The binder covered a proline-rich stretch of strand and loop near the C-terminus of a glutathione S-transferase from Alphaproteobacteria, and reached across to a helix near the target's N-terminus. It was an 87-residue minibinder that met this surface with its long first helix and the loop that follows.

Target sequence: MIYTMARAADWRSAEASGQYDGSANDKADGFLHFSTAEQLPGSAAKHRRGETDLMLVAVEAARLGDALKWEPARGGQLFPHLYGSLPLALVDSASPLPLGPDGLHIFPPLDHSPTEES

Starting binder sequence: SEEERRRLIREIREFIYGIYGQKQYLQRNRRRYRRLYEELTDAMYRGFSLNPDWRNYESVREYYEIIRDIYRLSERQRREVRRRERR

Co-folded model of the target and the binder:
């Protein structure tokens, strides 16, 4: 299972169109940023601290095919990047993601099952 | 007090985990429980979009009451699910 955080307004637009095109940052970079369960809290703390109105979106990595690439980010760790839009038919779950203290989000139990790296 | 504020924050987290558990169950059974799924998702969306002042006791207490009410909704839904699944 891999995860992305979407703004609620963008997710509502995706529900209407049938696919999620990513954040402004995703569009600027040319791919959708995802995280594993292990990477997600750190990514949220670094890039989403204090943000309200987020959706946590879960997708099985195997369902994304060759458009999903595992690429190094700063620090050398591999992150899942989806080149293209995310069809909503492939989404496992999407849930509102609340803030807790210190601008850190409160996550549901996450699926730490191994994912395929490329 | 500081102790009460910290206790409320711990209880808020416990309520949120309980809400998530019910949400996940309804999501896996969305065809059967579509109305319950939509009801809880809408309540979560409205409540989880709030951001209290976590250092202010009154702000935390107000948020506690909102989250507690969503949790109580999730508990009512669990009872409804149990009734329907006994048939």
């Amino acid at each position: 299972m891999i995860y992305t955080m979407a703004r609620a307004a963008d997710w509502r637009s995706a529900e209407a169109s049938g696919q999620y095109d990513g954040s402004a940052n995703d569009k600027a970079d040319g791919f959708l940023h995802f995280s594993t369960a292990e990477q997600l809290p750190g990514s949220a703390a670094k890039h989403r601290r204090g943000e309200t109105d987020l959706m946590l979106v879960a997708v099985e990595a195997a369902r994304l095919g060759d458009a999903l690439k595992w690429e190094p980010a700063r620090g050398g760790q591999l992150f899942p990047h989806l080149y293209g839009s995310l069809p909503l038919a492939l989404v496992d779950s999407a849930s509102p993601l609340p803030l807790g203290p210190d601008g850190l989000h409160i996550f549901p139990p996450l699926d730490h099952s191994p994912t395929e790296e490329s | 007090s500081e102790e009460e504020r910290r206790r409320l924050i711990r209880e808020i987290r416990e309520f949120i985990y309980g809400i998530y558990g019910q949400k996940q169950y309804l999501q896996r059974n969305r065809r059967r429980y579509r109305r319950l799924y939509e009801e809880l998702t809408d309540a979560m969306y409205r409540g989880f979009s709030l951001n209290p002042d976590w250092r202010n006791y009154e702000s935390v207490r107000e948020y506690y009451e909102i989250i507690r009410d969503i949790y109580r909704l999730s508990e009512r839904q669990r009872r409804e699910v149990r009734r329907r699944e006994r048939r």

All structures and binding effects described here were computed by a structure prediction model, and none was measured in the laboratory. Each variant was made from the best design up to that point, called the working design, and was compared with it.

The first variant, F48G, removed a binder ring that lay against the target's P96 and P98. Computed binding fell steeply, and the binder could no longer be placed on the target with confidence. Aromatic rings stack well on prolines, so the lost packing was a likely cause, though glycine may also have loosened the helix. F48 stayed.

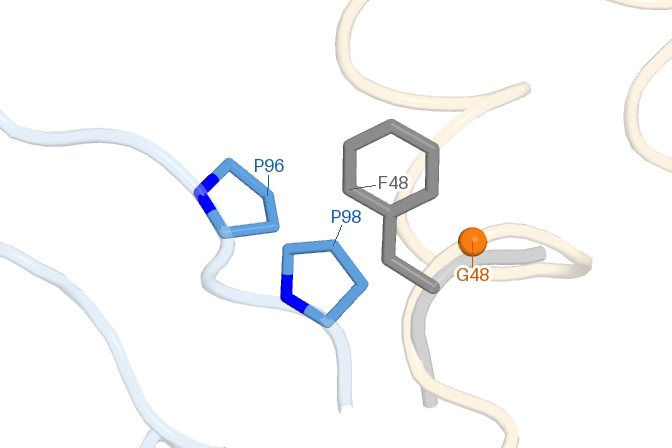
F48G laid onto the earlier design's pose, with the old side chain in gray, the new residue in orange and the target's P96 and P98 in blue. Here and below, any dashes link polar atoms that lie close in one sampled model; a bond that most other predictions lack is treated as absent in the text.

K23W replaced a lysine that hydrogen-bonded to the target's S95 and to the backbone of A94. Computed binding held about level, and the mutation was not kept. The tryptophan rested on target residues S93, A94 and S95, while the binder's Y20 gained contact with P98 and a hydrogen bond to the P96 backbone. These gains may have offset the lysine's lost bonds.

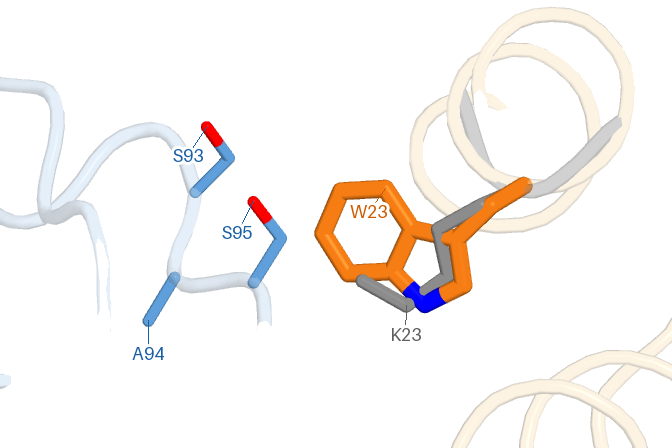
K23W beside the target's S93, A94 and S95.

R84E reversed a charge on the binder's second helix, where the arginine had no lasting contact with the target. There was no real change in computed binding. The glutamate made no lasting contact either, which probably explained the indifference, and the working design kept R84.

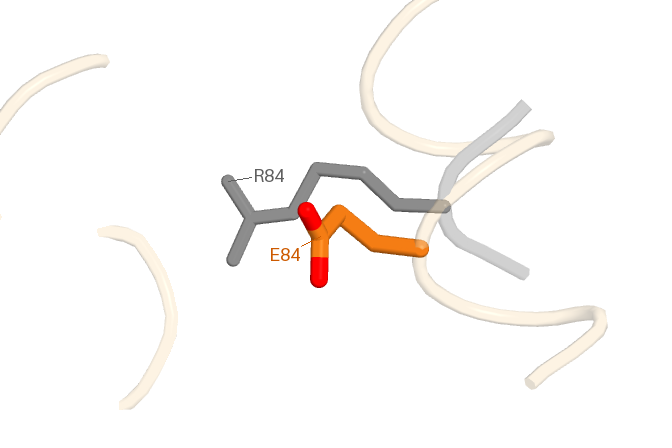
R84E, with no target residue near enough to be drawn.

F48Q put a polar amide in place of the ring that covered the target's P96 and P98. Computed binding dropped sharply, leaving no reliable model of the complex, and the variant was discarded. Since glutamine suits a helix well, this suggested that the missing ring, more than backbone flexibility, lay behind both losses at this position.

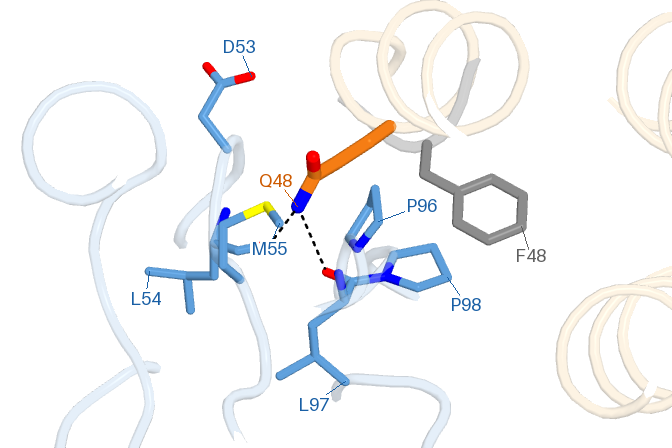
F48Q among the target's D53, L54, M55, P96, L97 and P98.

The next variant combined R13A, Q27I and Y45E. On the target, the arginine had touched I106, the glutamine had touched S93, and the tyrosine had leaned on A8 while hydrogen-bonding to R12. Together the mutations sent computed binding far down, and none was retained. The binder's placement became uncertain. Shortening the side chains at 13 and 45 may have cost packing, but no single mutation could be blamed.

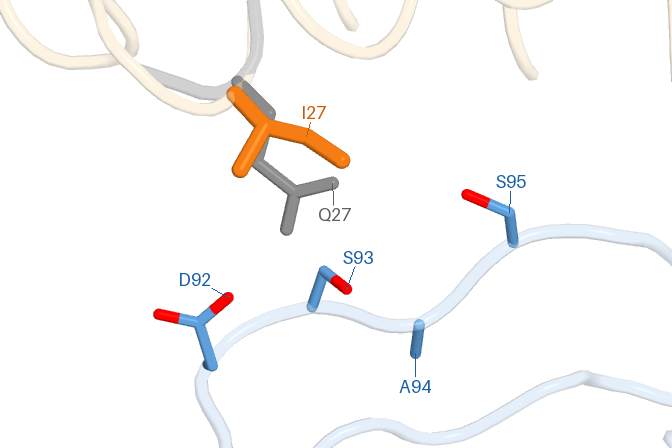
Q27I laid onto the earlier design's pose, near the target's D92, S93, A94 and S95.

Y20F took the hydroxyl off a tyrosine that hydrogen-bonded to the target's backbone at I106 and sat against F107 and P108. Computed binding went up, and F20 entered the working design. The ring kept its contacts with F107 and P108 and added P98. This nonpolar patch of the target apparently valued a well-seated ring above the hydrogen bond.

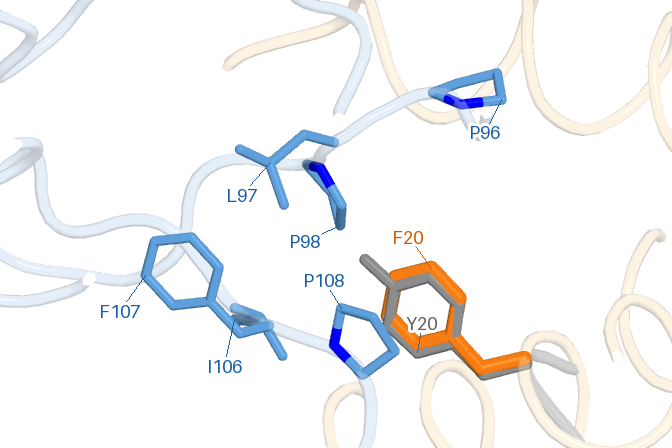
Y20F with the target's P96 to P98 and I106 to P108.

S49G changed a serine, late in the binder's first helix, that only grazed the target's T52 and D53. A large fall in computed binding followed, with no dependable bound arrangement, so S49 remained. Such light contacts did not explain the loss. Glycine may have destabilized the helix next to the binder's F48.

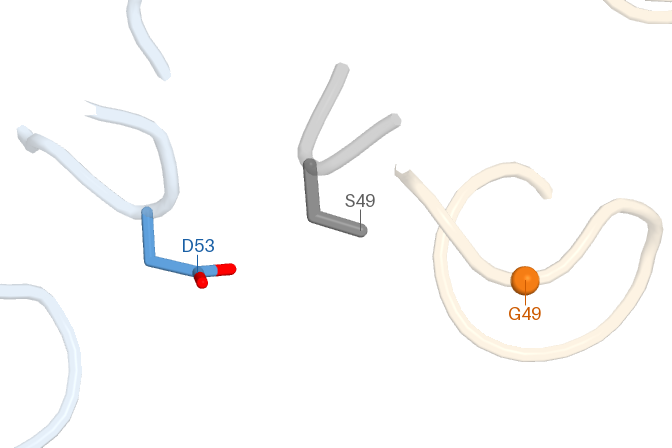
S49G laid onto the earlier design's pose, next to the target's D53.

Y45R exchanged a tyrosine that, in the working design, contacted the target's A8, M55 and P96 and hydrogen-bonded to R12. Computed binding rose, and the mutation was carried forward. The arginine still lay along M55 and P96 and formed a salt bridge with the target's E15, which plausibly outweighed its closeness to the positive R12. Elsewhere, the binder's F20 gained contact with I106, and its K23 lost the hydrogen bond to S95.

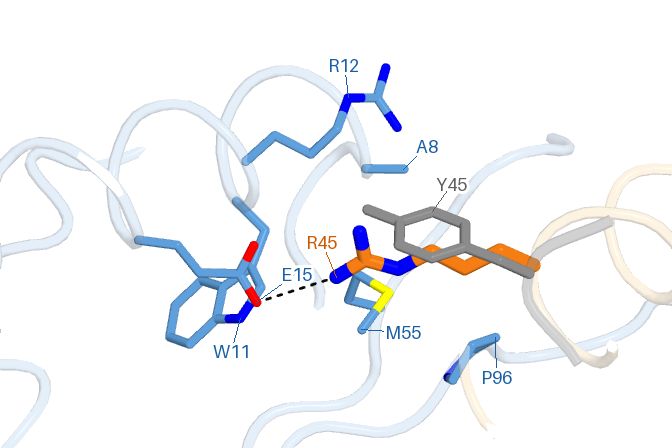
Y45R among the target's A8, W11, R12, E15, M55 and P96.

K23V, M44N and F48W were made together. The lysine had bonded to the target's A94 backbone, the methionine had rested on P96, and the phenylalanine had spanned P96, L97 and P98. Computed binding went down heavily, the complex could not be modelled with confidence, and the set was dropped. Tryptophan may have been too bulky, and valine and asparagine are both weaker helix formers than the residues they replaced, but these effects could not be separated.

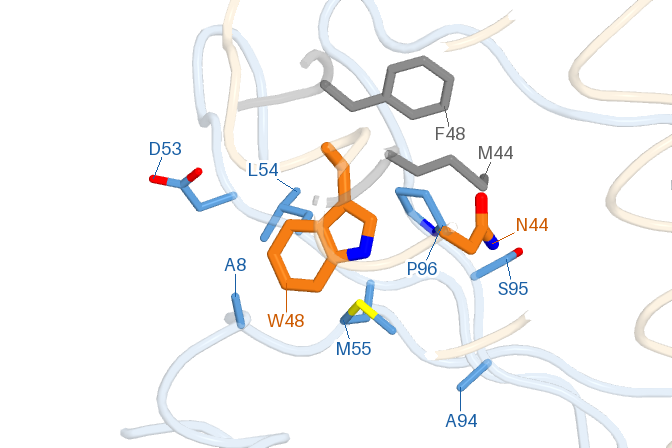
F48W and M44N near the target's A8, D53 to M55 and A94 to P96.

I16L shifted the branch point of a binder side chain that touched the target's P98 and I106. The variant lost a great deal of computed binding, so I16 was kept. Leucine reached I106 but no longer P98, and a contact gained between the binder's N51 and the target's T52 did not compensate. As the two side chains are equal in size and similarly nonpolar, shape seemed to be what mattered.

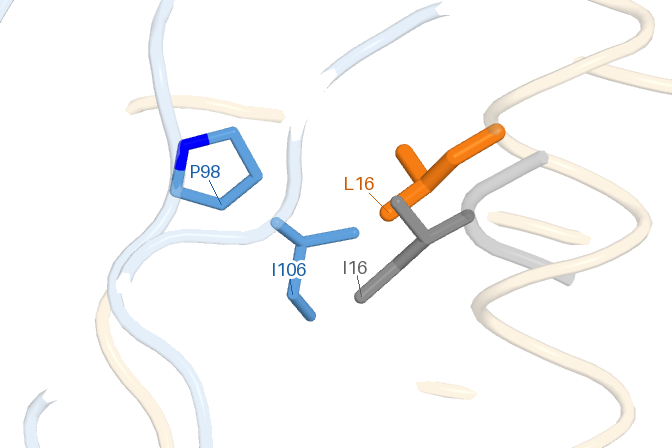
I16L with the target's P98 and I106.

Another variant joined R13Y, K23H and Y37F. Beforehand, the arginine lay on the target's I106, the lysine bonded to the A94 backbone, and the tyrosine just brushed A94. Computed binding increased, and all three passed into the working design. Y13 covered the target's P101 as well as I106, H23 settled against S95, and F37 had no persistent contact. The binder's Q27 took over the hydrogen bond to the A94 backbone. Another ring on a proline was an appealing explanation, although no variant tested R13Y alone.

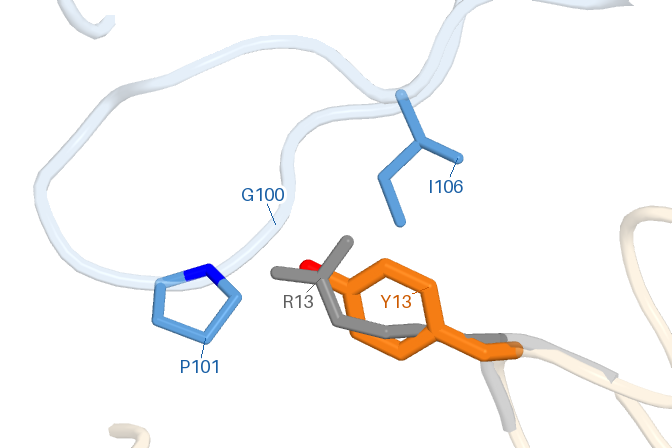
R13Y beside the target's G100, P101 and I106.

M44W swapped the flexible methionine on the target's P96 for a broad, rigid ring system. Computed binding declined steeply, and M44 stayed. The tryptophan touched both P96 and P98, and the binder's R28 gained a salt bridge with the target's D92. However, binder residues T41 and R45 both came off P96, with R45 also moving away from the target's R12. The added bulk probably disturbed its neighbours' fit, at a cost the new contacts did not repay.

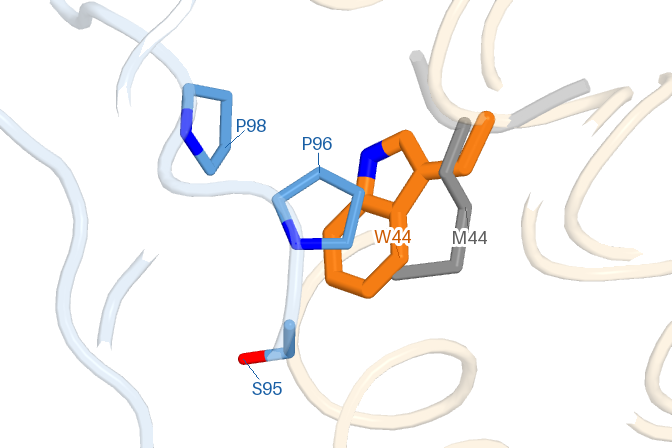
M44W with the target's S95, P96 and P98.

F20D placed a short, negative side chain where the ring had met the target's P98, I106, F107 and P108. Computed binding plunged, no trustworthy placement emerged, and the mutation was rejected. The likely reasons were lost packing and the cost of drawing a charge out of water onto a nonpolar surface.

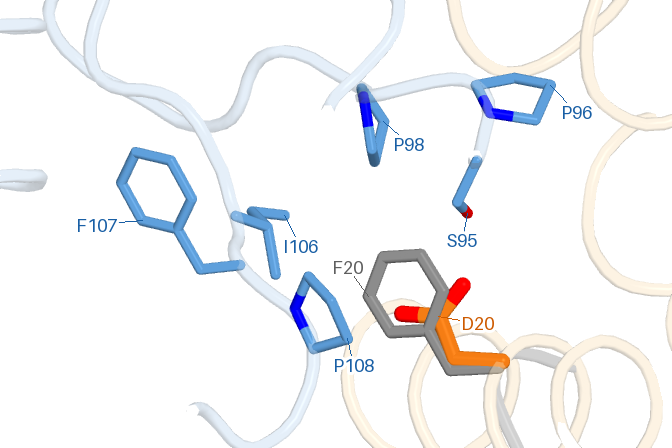
F20D laid onto the earlier design's pose, near target residues including P98, I106, F107 and P108.

F20L replaced the same ring, on the same target patch, with a smaller nonpolar side chain. Computed binding went down, though less than with aspartate, and F20 was retained. Leucine held only the target's P108, while the binder's T41 lost P96 and its F48 lost L97. Hydrophobicity alone seemed insufficient without the ring's breadth to span the patch.

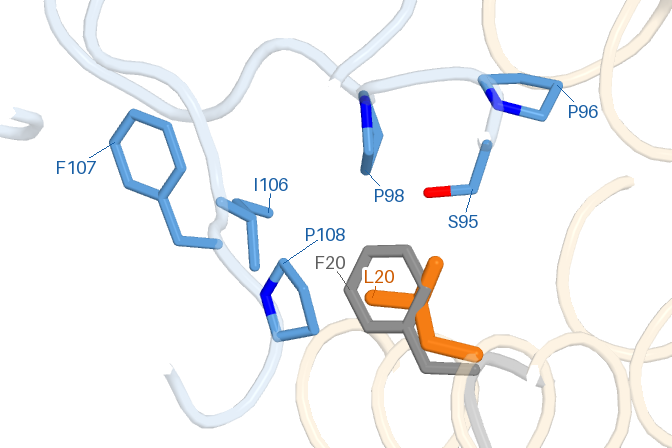
F20L near target residues including P98, I106, F107 and P108.

H23N, F48E and S49H altered the histidine on the target's S95, the phenylalanine across P96 to P98, and the serine that skimmed T52 and D53. The result was a large drop in computed binding and an unresolved binding position, so none was adopted. Losing the ring at 48 fitted the earlier results there, but the other mutations may have contributed.

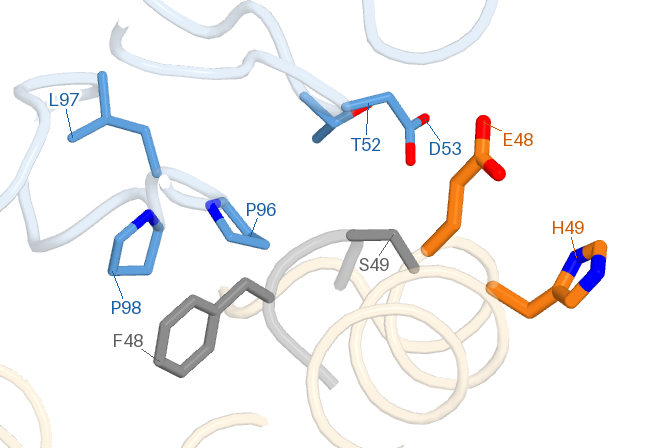
F48E and S49H laid onto the earlier design's pose, with the target's T52, D53 and P96 to P98.

D42G removed a first-helix aspartate that had no stable contact with the target. Computed binding was essentially unchanged, and D42 remained. The glycine likewise stayed out of the interface. Its tolerance here suggested that the losses with glycine at 48 and 49 were specific to that part of the helix.

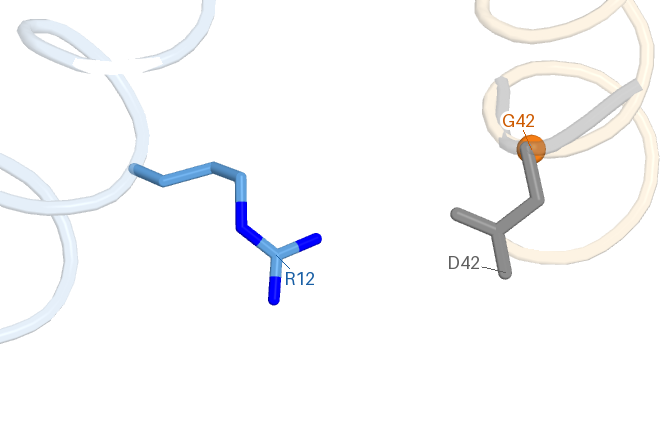
D42G with the target's R12.

The best design overall carried R13Y, Y20F, K23H, Y37F and Y45R. Its computed binding was far above that of the starting design, and its interface was predicted with confidence.

Final binder sequence: SEEERRRLIREIYEFIYGIFGQHQYLQRNRRRYRRLFEELTDAMRRGFSLNPDWRNYESVREYYEIIRDIYRLSERQRREVRRRERR

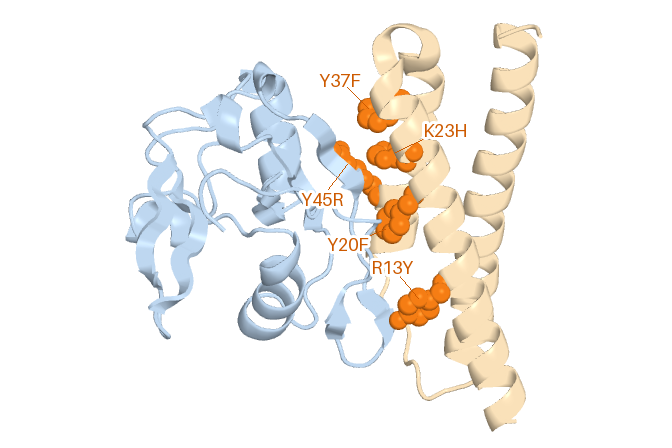
The whole final complex, with the target in pale blue, the binder in pale orange and the side chains that differ from the start as orange spheres.

The predictions favored a binder that laid closely fitted nonpolar side chains over the target's P96, P98 and I106 to P108. Binder positions 16, 20, 44 and 48 formed this core. Phenylalanine did best at 20, ahead of tyrosine, leucine and aspartate, and no variant that replaced F48 held up. Isoleucine was preferred to leucine at 16, and methionine to tryptophan at 44.

Around the core, the predictions favored arginine at binder position 45, within reach of the target's E15. They also favored tyrosine at 13 and histidine at 23, though only as a set with F37. The binder's Y17, N51 and W54 contacted the target's I106, L99 and G100 to P101 respectively, but were never varied. Positions 42 and 84 each tolerated the change tried, as did 23 with tryptophan. The changes to avoid, as modelled, were small, polar or charged residues at 20 and 48, altered branching at 16, extra bulk at 44 and glycine at 49.